Shaping a minibinder against TagF

The surface this binder covers is made of helices, strands and loops, with nonpolar side chains lying among charged ones, many of them acidic. It belongs to TagF, a type VI secretion system-associated protein from Rhodobacterales, and the sequence here may be a single domain of it.

Target sequence: MMGFGAFGKMPAVGDFFRLNAPSGFVRAWDDWLQGTMIAVSEALGAGWDAHYMSAPIWRFSLAAGLAGPQPVMGVLMPSVDRVGRRFPLTLMTPLPVTGADELAHFSRETLFGAAETLALEALEDDMTTDRLTTRLAELPAPGSVAETLRDTGDGTLHLVADEDTGVLPTLATRLLSSRYARPSLWTAHVDGREHLIICEGLPSPRHARGFFDLSDPAVPSGAQA

Starting minibinder, 63 residues: MTKKEELSKAIDKLMKQTKDKKFLKLIEFSLKEFIKFMKKDPKELGLEKEHEELVKVIEERKR

Computed backbone of the complex, before any changes:
């Protein structure tokens, strides 16, 4: 499989579509999105319309098993079809199945940026599924980016990273690897601020509200309730 | 908050974000969808003024 796939709705097309999606992804993702949108719509009530249509693009990385057998990275953007029916557009690609590649989320800035740019192009009136297929195939497949940390065993860490990656993504990968079994990682840029959400598994409806409601309330944690 | 208040708040927030060029295309798409939504729901009293101002701002930014 080369390049990215797509699933969801875009303004130039009258119904759902899918292109080059990894095995098992669409079924799992559609189930999760449908349930999420229903639950978040109920929670936001009168605010739902405003929050859906003003939501940002979210970058995501998913552990294997969350949306099909392979780990996946991609972008999720609010969208509509030609008649204005709401459903997000997702661009996605499988990740290598070598150790914890979803945790390398922070090392893939250039690829996420390219996926965001293509998602934005899908909003144009002259986009077609044929053109989108071509553009998705032009995006590169992600490589493995796992870096080895040196841990002396006495509490000292020595991190070495490529100059274009930096040590902070490597540090984040190390710290996250001991805390999550099958995480999903989510980032967005909104109004000069970066948002990060990390869940065990796919976000529950309670946590998924945070994708659409970026006001003051933090995403609720189950630990304090 | 009422639906009108929620829509007005979201539109105002998006209008401030149009000064940030990074995701301008998405912001403009969202504002256009708000315009369409306001025309579809006549129960949004008082939103005709907001609609006219938003259309004007979008047209000015195309120049």

Every structure and every change in binding described here is computed, and none is measured. Each design adds mutations to the incumbent, the best design so far, and is compared with it.

1. What does Q17R do in the binder's first helix, where the glutamine only grazes the target's V190 and D191? It comes out ahead in the prediction and becomes the incumbent. The arginine lies against D191 and hydrogen-bonds to the target backbone at S54, probably helped by its longer reach and by a charge that suits the nearby acid. Binder K22 also gains a salt bridge to target E116, and binder L26 meets target L123.

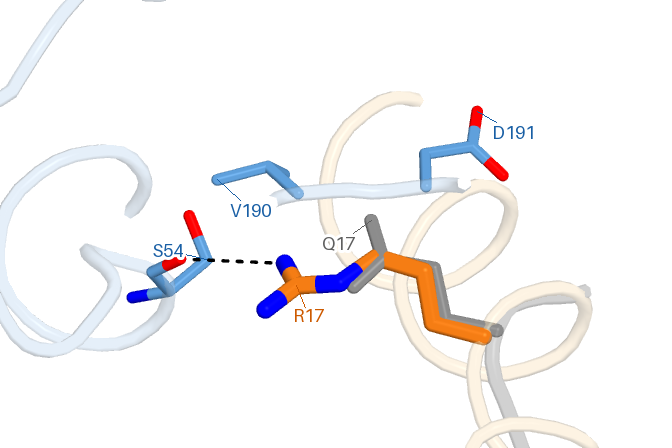
Q17R, with the old side chain in gray, the new one in orange, and target S54, V190 and D191 in blue. Here and below, any dashes link polar atoms that lie close in one sampled model; the text counts only contacts that most of the models share.

2. How does K22Y/L26Y/F37Y fare? K22, in a loop, pairs with target E116, while in the second helix L26 nestles among the target's P56, I57, M77 and L123, and F37 touches its D49 and M53. Computed binding goes down sharply, and the binder cannot be placed reliably. Tyrosine may be too bulky and polar for the nonpolar site around position 26, though any of the three mutations could contribute.

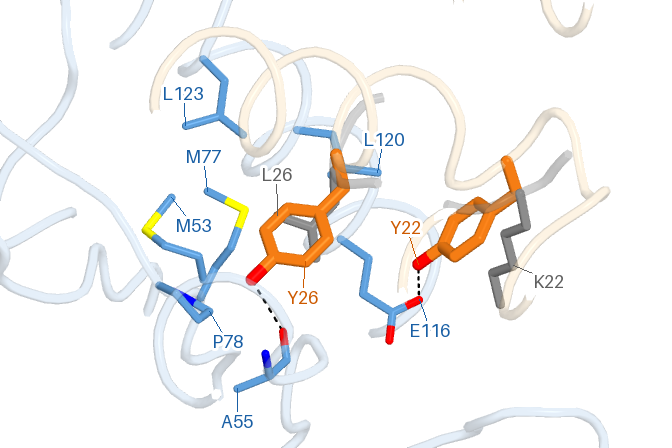
L26Y and K22Y, with target residues including M77, E116 and L123.

3. What follows from L7M, at a first-helix leucine resting on target A50? The predicted effect is neutral, so the incumbent stays. Methionine reaches target M53 as well as A50, but binder K22 loses its salt bridge and binder F34 parts from target S54, which may cancel any gain.

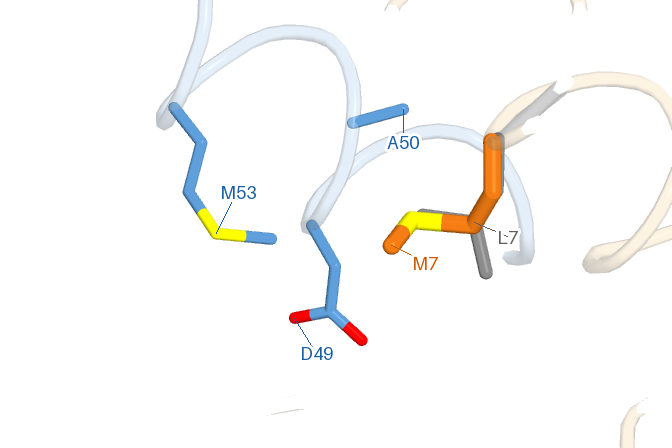
L7M beside target D49, A50 and M53.

4. What happens when L26K puts a charge where leucine meets the target's P56, I57, M77 and L123? The mutation is expected to reduce affinity and is not kept. No dependable bound arrangement emerges, but a likely reason is the cost of taking lysine's charge out of water and setting it among nonpolar side chains.

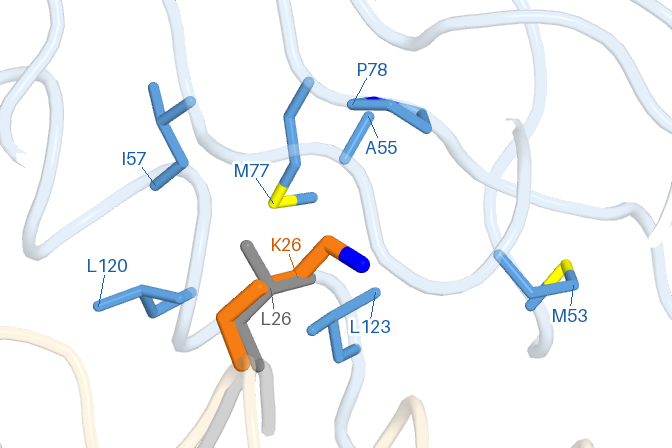
L26K among target residues including I57, M77 and L123.

5. How does L14F/F23D/L26K compare? Besides the same leucine at 26, it replaces first-helix L14, which touches target S54, and loop residue F23, which lies on target I57 and E116. This design comes out far behind in the prediction, with its position on the target uncertain. Since it does worse than L26K alone, one or both added mutations probably hurt too, perhaps because aspartate at 23 trades a nonpolar ring for an acid near target E116.

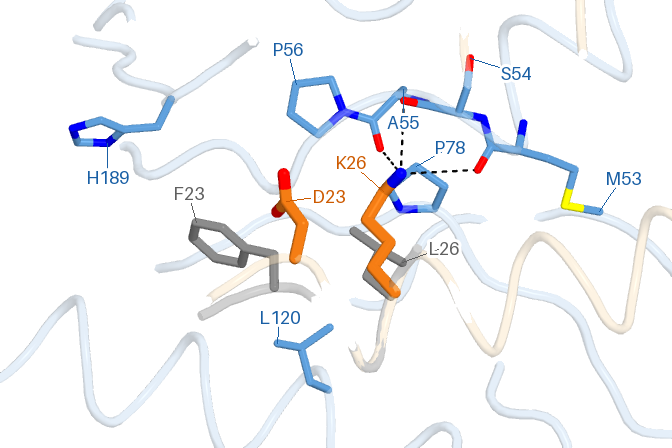
L26K and F23D, with target residues including P56, L120 and H189.

6. What comes of F34Y/F37I/H51Y? In the second helix, F34 touches target A50, M53 and S54, and F37 touches target D49 and M53; the binder's own H51, in the third helix, has no lasting contact. Computed binding stays about level, and the incumbent holds. Y34 hydrogen-bonds to the target backbone at A50 and S54 and to the S54 side chain, but I37 keeps only D49, and binder L14 leaves S54. The new bonds may merely offset the lost packing.

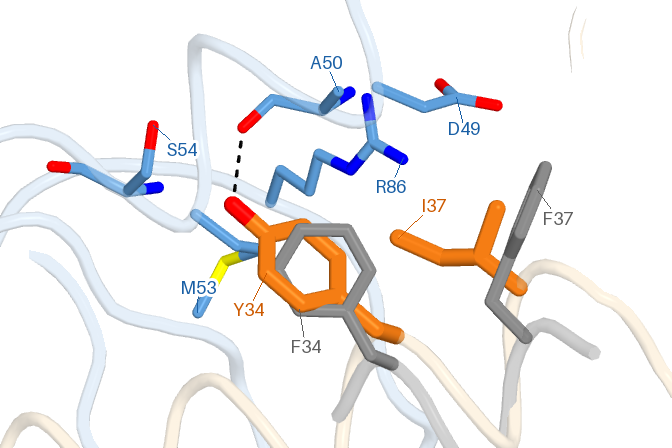
F34Y and F37I, with target D49, A50, M53, S54 and R86.

7. What is the effect of R17E/L26M/F29Q? R17 engages target S54 and D191, L26 occupies its nonpolar site, and second-helix F29 covers target P11, V80 and L123. The combination is computed to be strongly unfavorable and yields no trustworthy complex. Glutamate may be repelled by D191, and glutamine is a polar substitute for an aromatic ring, but the individual effects cannot be separated.

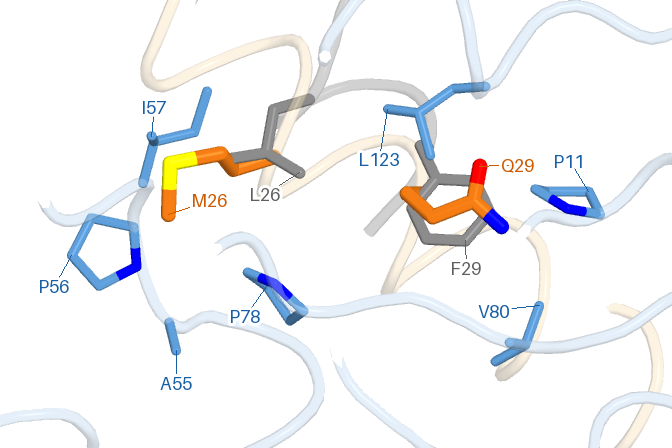
L26M and F29Q laid onto the earlier design's pose, with target residues including P11, I57, V80 and L123.

8. What does the charge reversal E33K do, where a second-helix glutamate lies along target M53 and V80? The predicted effect is negative, and the model settles on no clear placement. Those nonpolar contacts do not explain the result, although repulsion from the target's R86, on the same surface, is a possibility.

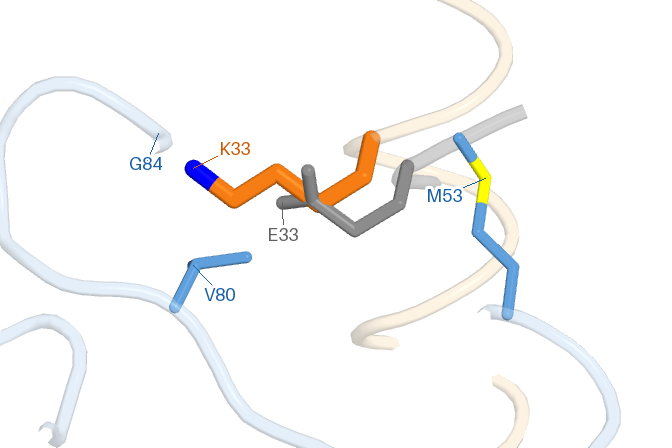
E33K with target M53, V80 and G84.

9. What about K13L, at a first-helix lysine with no consistent target contact? Computed binding goes up by a large margin, making this the incumbent. Leucine settles against target A50, H51 and S54, and likely helps by shielding that helical face from water. Nearby contacts rearrange: binder M1 meets target A46, K9 meets target A50, and E6 leaves target G47 to sit near the like-charged D49. Binder K3 loses its salt bridge to D49, and binder L7 lifts off A50.

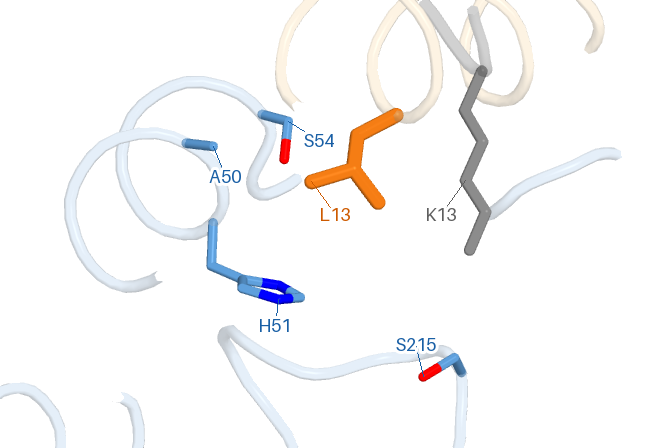
K13L with target A50, H51, S54 and S215.

10. How does S8K/A10I/M38N turn out? First-helix A10 touches target A50, whereas neither S8 nor second-helix M38 has a steady partner. The design is expected to enhance affinity, and all three mutations pass into the new incumbent. I10 spans target A50 and M53, and N38 hydrogen-bonds to target D49. Binder E33 gains a salt bridge to target R86, while binder K9 and D20 reach target G47 and H189, respectively. Fuller packing and the polar links could each help, so no single mutation can take the credit.

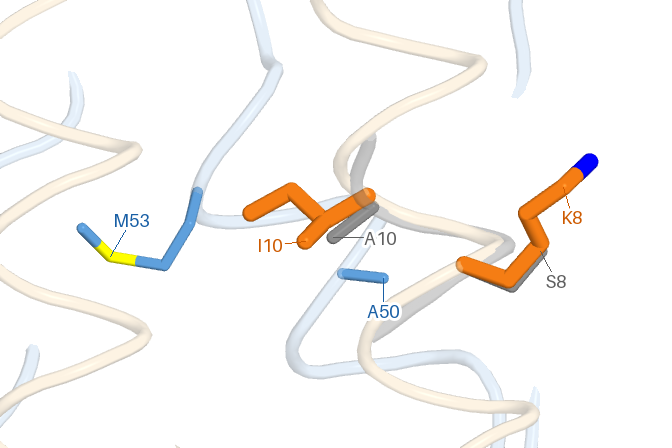
A10I and S8K, with target A50 and M53.

11. What happens with the smaller side chains of R17S/F29V/S30G? R17 now forms a salt bridge with target D191 as well as bonding to S54, F29 covers target P11, V80 and L123, and S30 hydrogen-bonds to the target backbone at M53. The predicted effect is strongly negative, with no reliable docking. Shortening these residues probably removes both hydrogen bonds and packing, and glycine may also loosen the second helix.

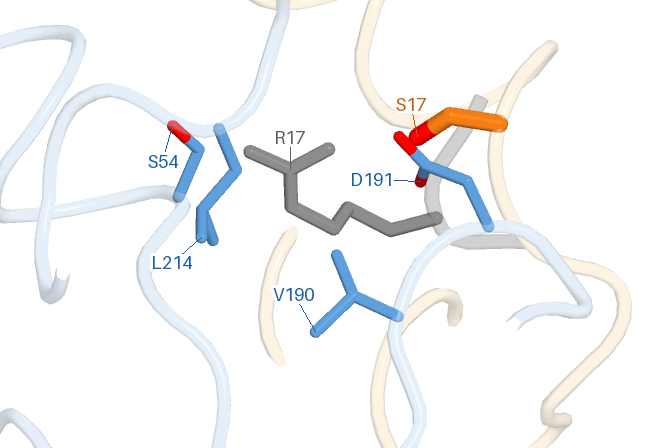
R17S laid onto the earlier design's pose, with target S54, V190, D191 and L214.

12. Where does E6K/E33K/I35A lead? E6 sits near the like charge of target D49, E33 touches target M53 and V80 and pairs with R86, and I35 has no regular contact with the target. Computed binding goes down steeply, and the binding geometry is left unresolved. E33K, already unfavorable alone, would now turn an attraction to R86 into repulsion. The other mutations may add to the loss.

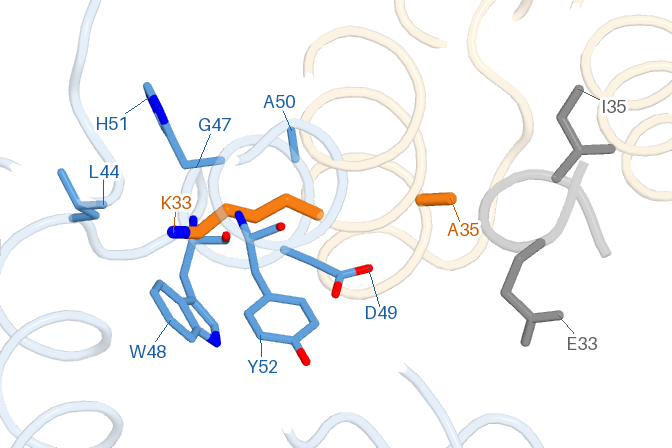
E33K and I35A laid onto the earlier design's pose, with target residues including G47, D49 and A50.

13. Does side-chain branching matter in I10L, where isoleucine rests on target A50 and M53? The two designs come out about even in the prediction, and isoleucine stays. Leucine covers the same residues, suggesting that either shape serves, although binder E33 loses its salt bridge to target R86.

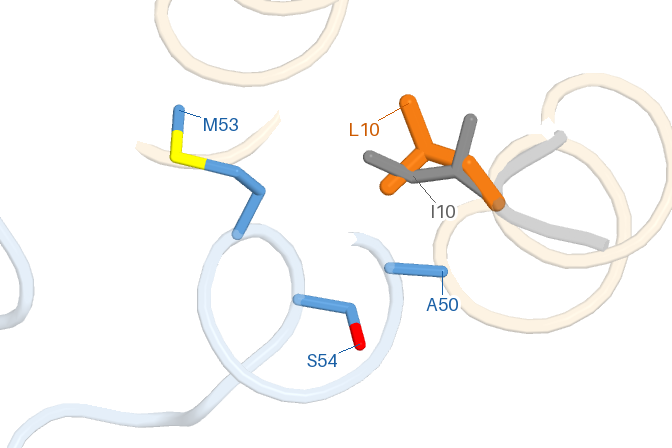
I10L beside target A50, M53 and S54.

14. What does K19Y change at the end of the first helix, where lysine leans on target D191? Predicted affinity is essentially unchanged, and the mutation is left out. Tyrosine touches both D191 and G192, but the added contact with this target loop may be worth no more than a positive charge near the acid.

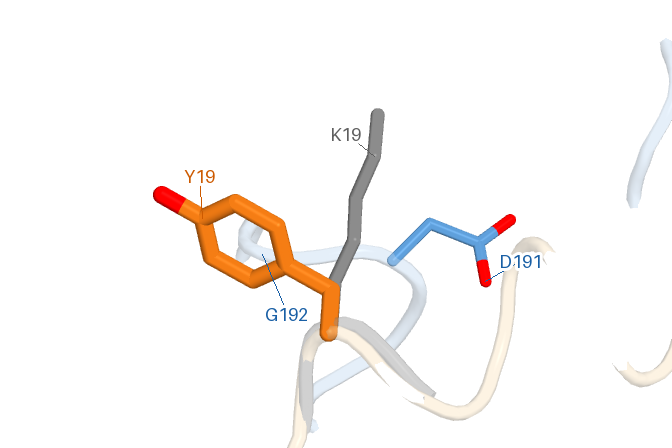
K19Y next to target D191 and G192.

15. How does K9E play out, at a first-helix lysine lying across target G47, A50 and H51? It is computed to be roughly neutral, so lysine remains. Glutamate keeps A50 and hydrogen-bonds to H51 while giving up G47, apparently an even trade.

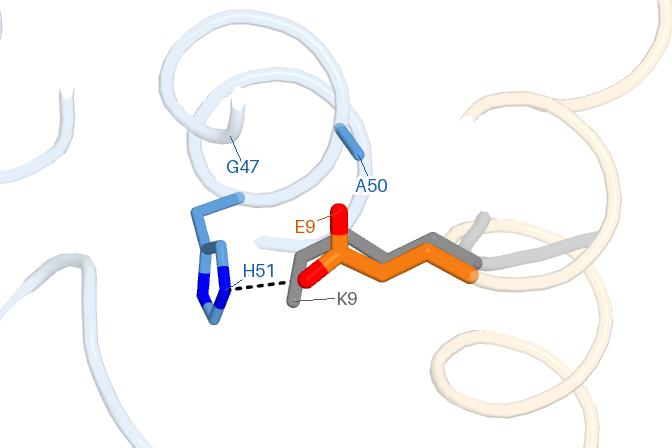
K9E with target G47, A50 and H51.

16. What results from L13H, where leucine covers target A50, H51 and S54? This design comes out behind in the prediction. Histidine still touches H51 and S54 and adds a hydrogen bond to S54, and binder F23 gains target L120, but position 13 loses A50. With lysine also inferior here, nonpolar coverage seems to count for more than a polar bond.

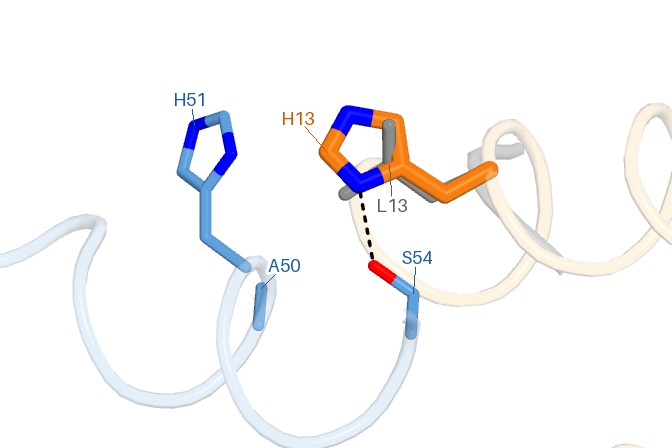
L13H with target A50, H51 and S54.

The best design overall is design 10, which carries S8K/A10I/K13L/Q17R/M38N relative to the start. It comes out far ahead of the starting binder in the prediction, and its interface is modelled with confidence.

Final sequence: MTKKEELKKIIDLLMKRTKDKKFLKLIEFSLKEFIKFNKKDPKELGLEKEHEELVKVIEERKR

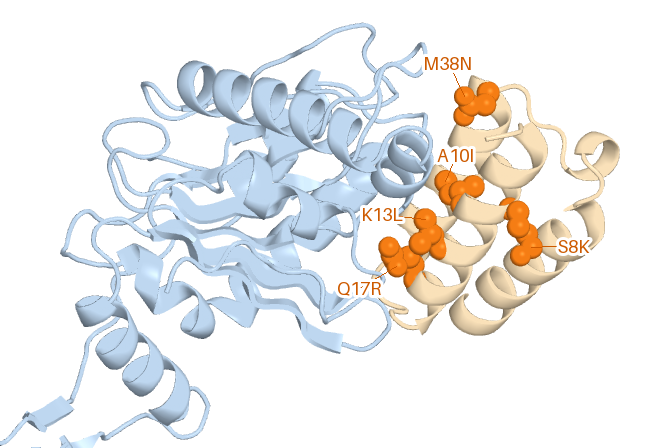
The final complex, with the target in pale blue, the binder in pale orange, and side chains that differ from the start as orange spheres.

What, then, does this target want from a binder? The predictions favor aliphatic side chains against the target's A50, H51, M53 and S54: leucine at binder position 13, the clearest single gain, and isoleucine or leucine at 10. They also favor arginine at 17, linking the target's S54 backbone to its D191. Binder F23, L26 and F29 cover the nonpolar surface formed by target I57, M77, V80 and L123, and appear best left hydrophobic, though only position 26 is tested alone. Glutamate at 33 is preferred to lysine near target R86. Binder S30 and N38 supply hydrogen bonds whose separate worth is unknown.

The predictions argue against lysine at 26 or 33, lysine or histidine at 13, and combinations that shrink positions 17 and 29 or put an acid at 17 or 23. Positions 7, 9 and 19 tolerate the replacements tried, and an extra contact or hydrogen bond does not by itself raise computed binding.